The starting design was a 69-residue minibinder set against a bacterial short chain dehydrogenase.

Target sequence: MQNPSSSTVDRKAENHSLDRPSIERDFMQRRTAIVTGGSRGIGRAIVDRFLADGIKVLTCGRGSRPLDLAVSATWVQADVSVTADAERIVSQAKTHFGPISILVNNAGVQIEKTVAETTDADWDLVIGTNARGTFNMCRAVPPVMQETGCVIINIG

Starting binder: KRLYTINIDLSEKNPDGSFKHSLSSPFSDDDYEAGVLIEPDPDNPDGIEIIIYERNKKTGEIRILLRLR

Co-folded model of the target and the binder:
């Protein structure tokens, strides 16, 4: 069944002036982001794009800081599926940036096996870990988000 | 507090080239609504840019919350 809530709204409001008031307001409002899983792939692309747009970024992953990650990005070695790590990520982001405006949930594990080689346990680990991390961050971040101008983006 | 959650499925494109997405507002505010626009990427004619915005229903003012390319 088609999901009606996935539609675009207010197409009549989209014009060239749409960006000007928001750009001015965004310039006066410091924008800050947590991007989970920003060491490579789509997560890294988002980190790099946010930095190019002047957004302050903290990102995280289970491993050490990638050597090619821009020095302006803050790295936290952490596993978002662990509650204490999610809380630590958020605490460090607030310490570095103050109130947070953007959360991108991108971290997760991928199955590197063929379907024939993937066990039920592998599958349960991937599904449980990915959902737990998103839940942990969605619980931890809103209390430190600023009053308006805030978004959570879940990448699936 | 106004906060919007957007779920974007980047693994699957619709037949028209767009991505499936949903939007929710866990902190209701009757004076505001959010939306998503998909436009051509100004730096890549073959790409798209996703714009997340908020509209004040009383004034009509639109605020861009985020751009994704």

The binder's first strand ran alongside the target's last, with Tyr4, Ile6, Ile8 and Leu10 making backbone hydrogen bonds to the target stretch from Cys150 to Gly156. Just ahead of that strand, the binder's Lys1, Arg2 and Leu3 met the target around Pro142 and Glu147. Leucines on the binder's fifth strand covered a hydrophobic patch including target Phe50, Val151 and Ile153. Every structure and outcome here is a computed prediction, and none was measured at the bench.

## Round 1: Leu23 and Leu68

With arginine in place of the binder's Leu23 and glutamine in place of Leu68, predicted affinity fell sharply. No reliable pose emerged. Leu68 had rested against target Phe50, a ring that polar glutamine probably suits less well. Leu23 had no lasting target contact, though changing it could have disturbed the fold.

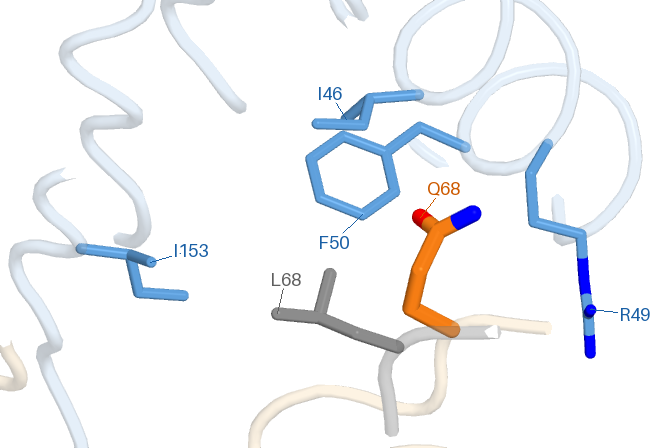
Glutamine (orange) in place of binder Leu68 (gray), with target Ile46, Arg49, Phe50 and Ile153 in blue. Here and below, any dashes link polar atoms that lie close in one sampled model; a bond that most other predictions lack is treated as absent in the text.

## Round 2: Ile6 and Ser11

Glycine in place of the binder's Ile6, with glutamine in place of Ser11, sent computed binding far down. Again the binder could not be placed with confidence. Ser11 had only grazed target Gly156, whereas Ile6 had leaned on Val151 and paired with the backbone of Ile152 and Asn154. Flexible glycine is a poor strand former, making it the likelier cause.

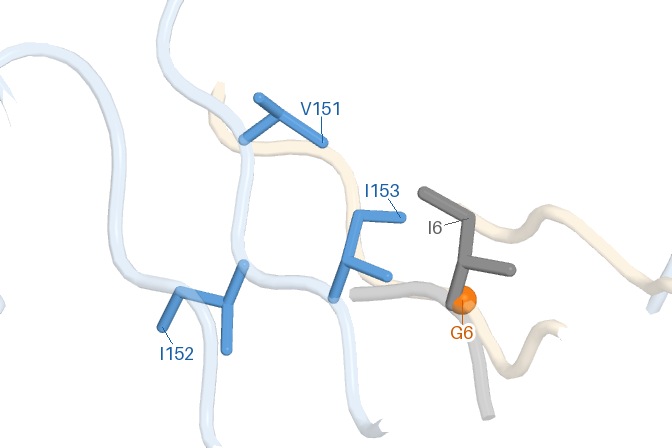
Glycine in place of binder Ile6, near target Val151, Ile152 and Ile153.

## Round 3: Ser24 and Pro42

Arginine in place of the binder's Ser24 and glutamate in place of Pro42 were together predicted to be deleterious. Neither position held a persistent target contact before or after, so the contacts left the decline unexplained.

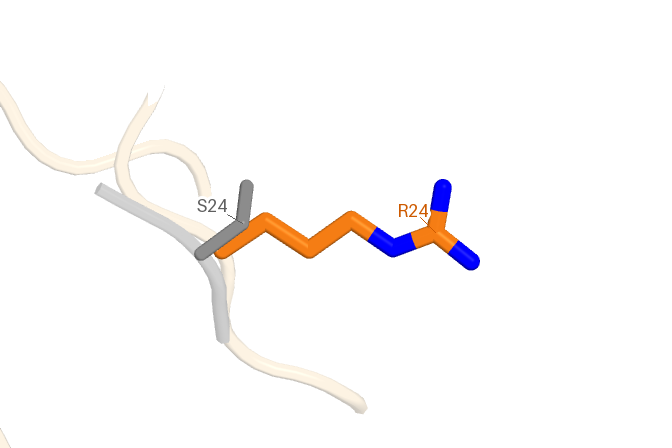
Arginine in place of binder Ser24, with no target residue near enough to draw.

## Round 4: Thr5

Isoleucine in place of the binder's Thr5 raised predicted affinity, and this design became the running best. Both side chains, on the first strand, lay against target Ile152. Isoleucine keeps threonine's strand-friendly branching but has no hydroxyl, probably making it a better partner for that hydrocarbon neighbor. The gain came although binder Lys1 lost its hydrogen bond to the backbone of target Met145.

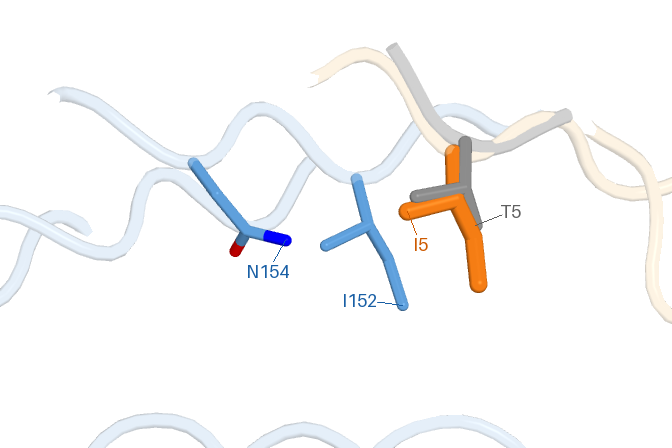
Isoleucine in place of binder Thr5, beside target Ile152 and Asn154.

## Round 5: Arg2 and Arg69

Tyrosine in place of the binder's Arg2 and glutamine in place of Arg69 brought a large decrease in predicted affinity. Gln69 replaced a like-charge encounter with target Arg49 with a hydrogen bond, which looked favorable. But where Arg2 had bonded to the backbone of target Glu147 and touched Thr148, Tyr2 bonded to the backbone of Cys150 instead. The binder moved, pulling its Leu3 off target Pro142 and its Leu65 off target Val151.

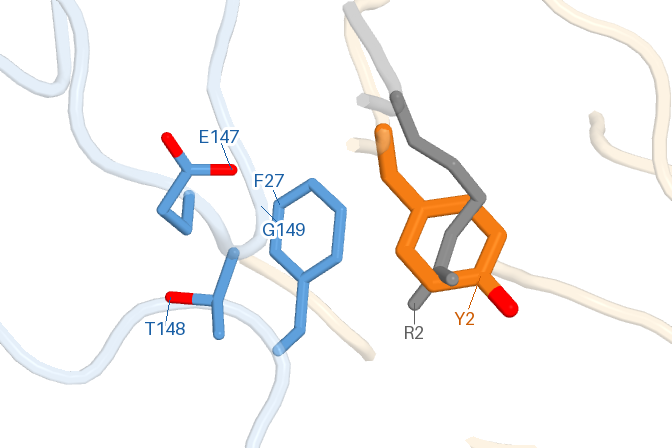
Tyrosine in place of binder Arg2, with target Phe27, Glu147, Thr148 and Gly149.

## Round 6: Arg2

With isoleucine in place of the binder's Arg2, computed binding went down steeply. Ile2 kept the backbone bond to target Glu147 and added one to Cys150, but lost Thr148. As with tyrosine, the pose changed and binder Leu3 left target Pro142. Arginine's long, charged side chain may help seat this end against the target's polar loop.

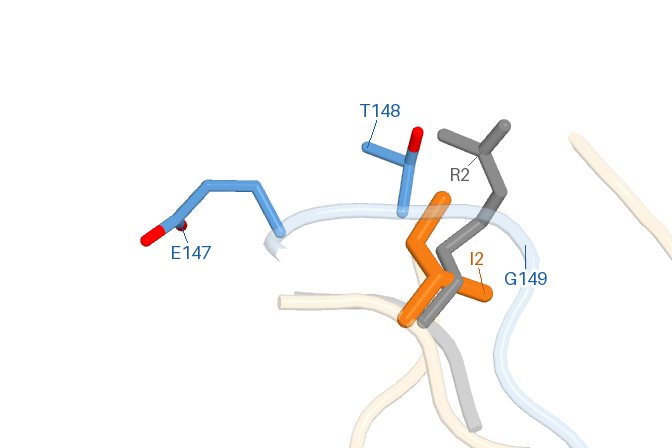
Isoleucine in place of binder Arg2, by target Glu147, Thr148 and Gly149.

## Round 7: Val36 and Tyr53

Predicted affinity rose with alanine in place of the binder's Val36 and tryptophan in place of Tyr53, and both were carried forward. Neither position had a stable target contact before or after, so the effect may have been indirect. As the binder resettled, its Ile8 gained contact with target Ile153, while its Ile52, Leu66 and Arg69 parted from target Ile153, Ile102 and Arg49, respectively.

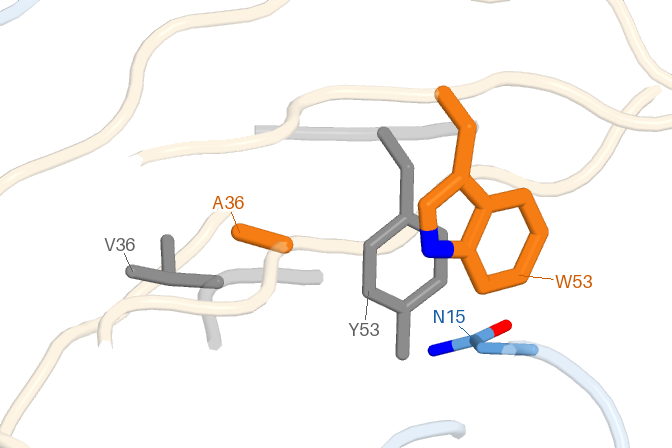
Tryptophan in place of binder Tyr53 and alanine in place of Val36, with target Asn15.

## Round 8: Ile6 and Lys57

Valine in place of the binder's Ile6 and histidine in place of Lys57 were predicted to be neutral, leaving the running best unchanged. Valine preserved the backbone bonds to target Ile152 and Asn154 but no longer reached Val151, which binder Leu66 also lost. Position 57 stayed clear of the target. Alongside the glycine result, this suggested that holding the strand's shape mattered more at position 6 than touching Val151.

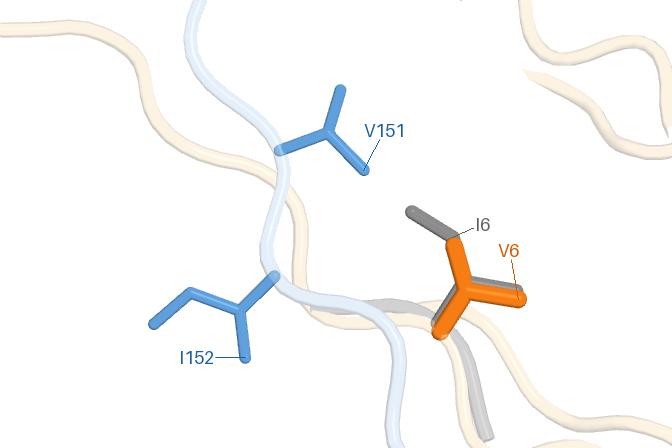
Valine in place of binder Ile6, next to target Val151 and Ile152.

## Round 9: Arg63

Glutamate in place of the binder's Arg63 left computed binding essentially level and was not kept. On the fifth strand, arginine had touched target Phe27 and hydrogen-bonded to Thr148. In a shifted pose, glutamate formed a salt bridge with target Arg25, apparently an even trade.

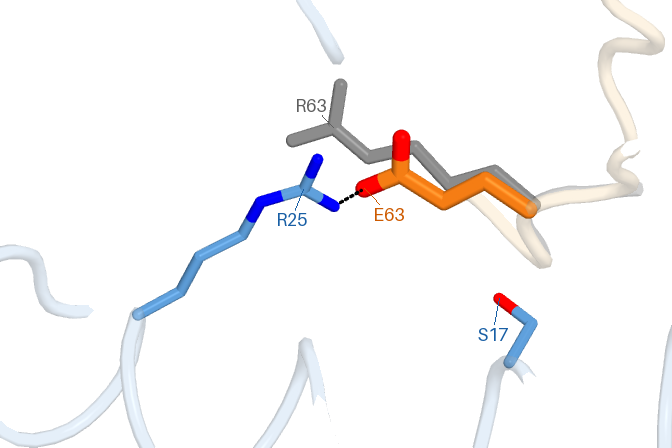
Glutamate in place of binder Arg63, with target Ser17 and Arg25 and the old binder overlaid on the new pose.

## Round 10: Lys57

Predicted affinity held steady with isoleucine in place of the binder's Lys57, so lysine stayed. Neither residue engaged the target from this loop. The pose adjusted, with binder Ile52 gaining target Ile153 and binder Leu66 losing target Val151, changes that may have offset each other.

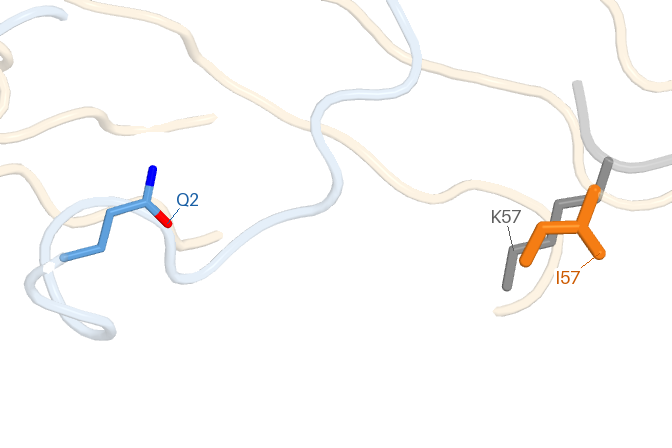
Isoleucine in place of binder Lys57, with target Gln2.

## Round 11: Ile52 and Arg67

Valine in place of the binder's Ile52 and glutamate in place of Arg67 were predicted to be beneficial, giving a new running best. Val52 kept isoleucine's contact with target Val151. Glu67, like arginine, only brushed target Asp53, and now Met28 too. The binder repositioned so that its Ile6 and Ile50 met target Ile153, while its Ile6 and Leu66 left target Val151. Better burial of Ile153 may explain the gain, though neither substitution could be credited alone.

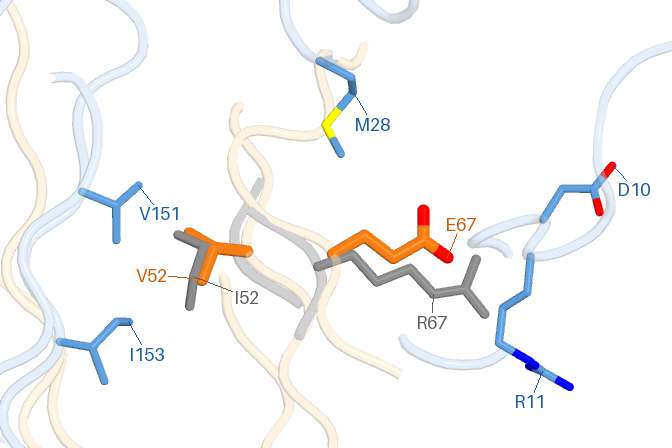
Glutamate in place of binder Arg67 and valine in place of Ile52, with target Met28, Val151 and Ile153 and the old binder overlaid.

## Round 12: Arg55

Tyrosine in place of the binder's Arg55 made no appreciable difference to predicted affinity and was set aside. The pose moved and arginine's glancing contact with target Asn3 disappeared, suggesting that it had contributed little.

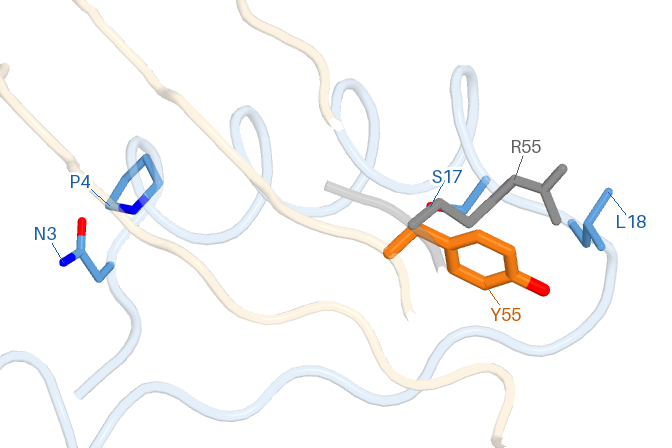
Tyrosine in place of binder Arg55, near target Asn3, Pro4, Ser17 and Leu18.

## Round 13: Leu65 and Glu67

With glutamine in place of the binder's Leu65 and arginine in place of Glu67, predicted affinity decreased greatly. Leu65 had covered target Gly149 and Val151 and bonded through its backbone to Arg31, whereas Gln65 bonded only to the backbone of Thr148. Arg67 gained a salt bridge to target Glu24 and contacts with Ile23 and Phe27, but sat near the like-charged Arg20.

The binder shifted, and its Lys1 and Arg2 exchanged their bonds to target Pro142 and Glu147 for others. Since earlier designs had tolerated Arg67, losing leucine's hydrophobic cover was the more plausible cause.

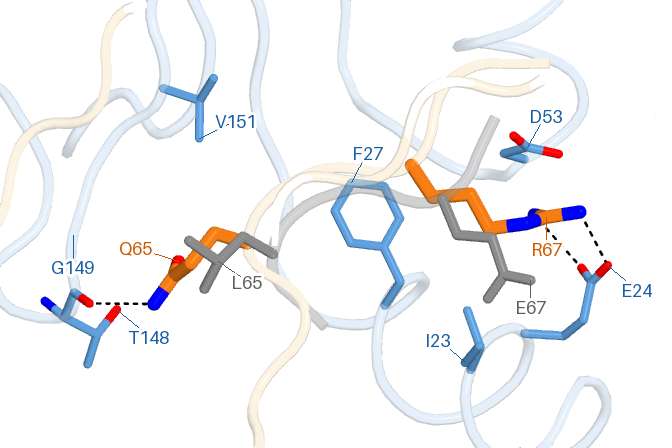
Arginine in place of binder Glu67 and glutamine in place of Leu65, with target Glu24, Phe27, Thr148 and Val151 and the old binder overlaid.

## Round 14: Trp53

Phenylalanine in place of the binder's Trp53 lowered computed binding. In the running best, tryptophan had come to rest on target Val9, a contact the smaller ring did not keep. Binder Ile50 also slipped off target Ile153. The larger ring may therefore have helped hold the fourth strand in position.

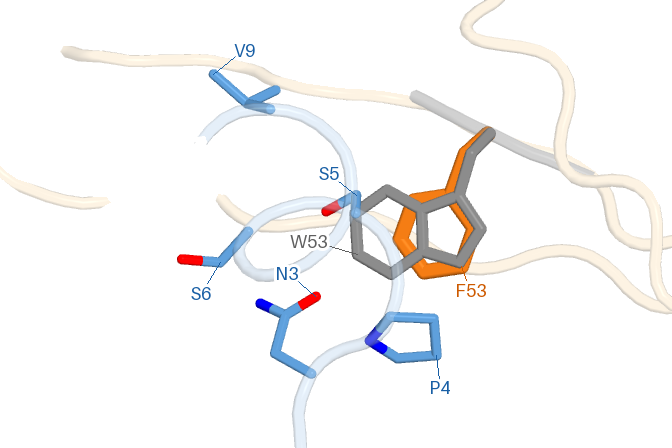
Phenylalanine in place of binder Trp53, with target Asn3, Pro4, Ser5, Ser6 and Val9.

## Round 15: Lys1

Methionine in place of the binder's Lys1 was predicted to be neutral and went no further. It gave up the hydrogen bond to the backbone of target Pro142, kept the contact with Glu147 and added one with Met145. Hydrophobic contact seemingly made up for the lost bond.

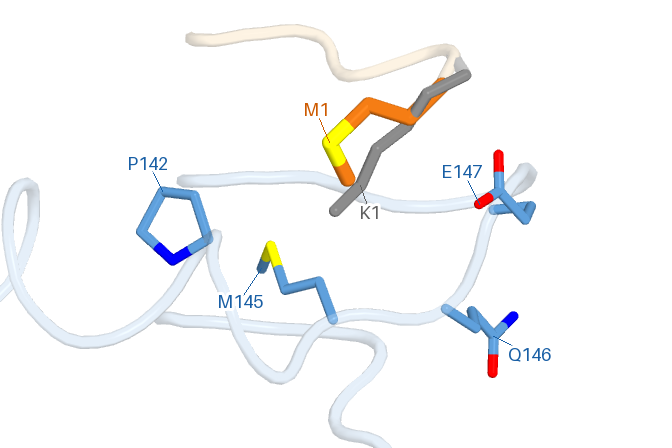
Methionine in place of binder Lys1, among target Pro142, Met145, Gln146 and Glu147.

## Round 16: Glu67

With leucine in place of the binder's Glu67, predicted affinity was about the same, and glutamate remained. In an altered pose, leucine skimmed target Asp19 and Asp53, much as glutamate had skimmed Met28 and Asp53. A negative charge appeared unnecessary here.

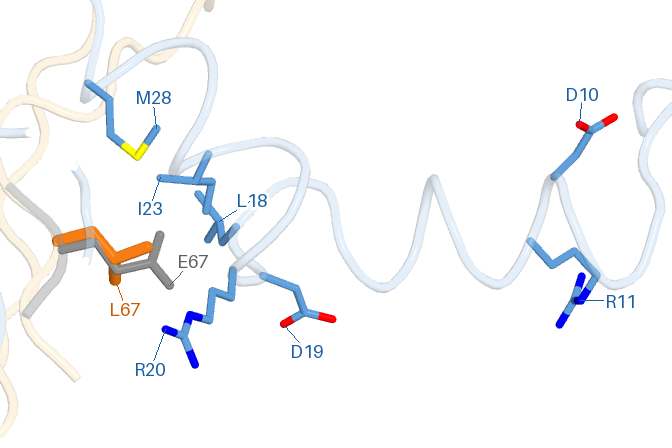
Leucine in place of binder Glu67, with target Asp19, Arg20, Ile23 and Met28.

## What the target favored

The best design overall came from round 11, carrying Ile5, Ala36, Val52, Trp53 and Glu67. Its interface was confidently modelled, and its predicted affinity was far above that of the start.

Final binder: KRLYIINIDLSEKNPDGSFKHSLSSPFSDDDYEAGALIEPDPDNPDGIEIIVWERNKKTGEIRILLELR

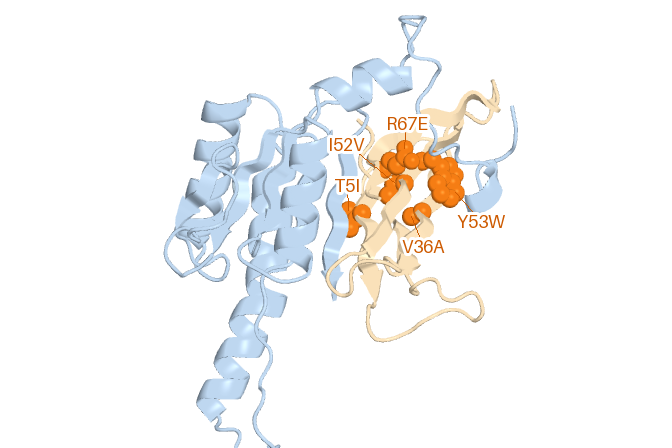
The final complex, with the target pale blue, the binder pale orange and the substituted side chains as orange spheres.

The predictions favored a binder strand paired with target Cys150 to Gly156, with a branched residue at binder position 6 and isoleucine at position 5 against target Ile152. Around that pairing they favored hydrophobic cover: binder Leu3 on target Pro142, Val52 and Leu65 on target Val151, Ile8 and Ile50 on target Ile153, and Leu66 and Leu68 on target Phe50. The binder's Arg2 and Trp53 each outperformed a single replacement, while positions 1, 55, 57, 63 and 67 tolerated changes in charge.

The predictions argued against hydrophobic residues at binder position 2 and, less firmly because they came in paired substitutions, against glycine in the pairing strand and glutamine at 65 or 68. New hydrogen bonds and salt bridges did not rescue computed binding when the binder slid off its hydrophobic contacts.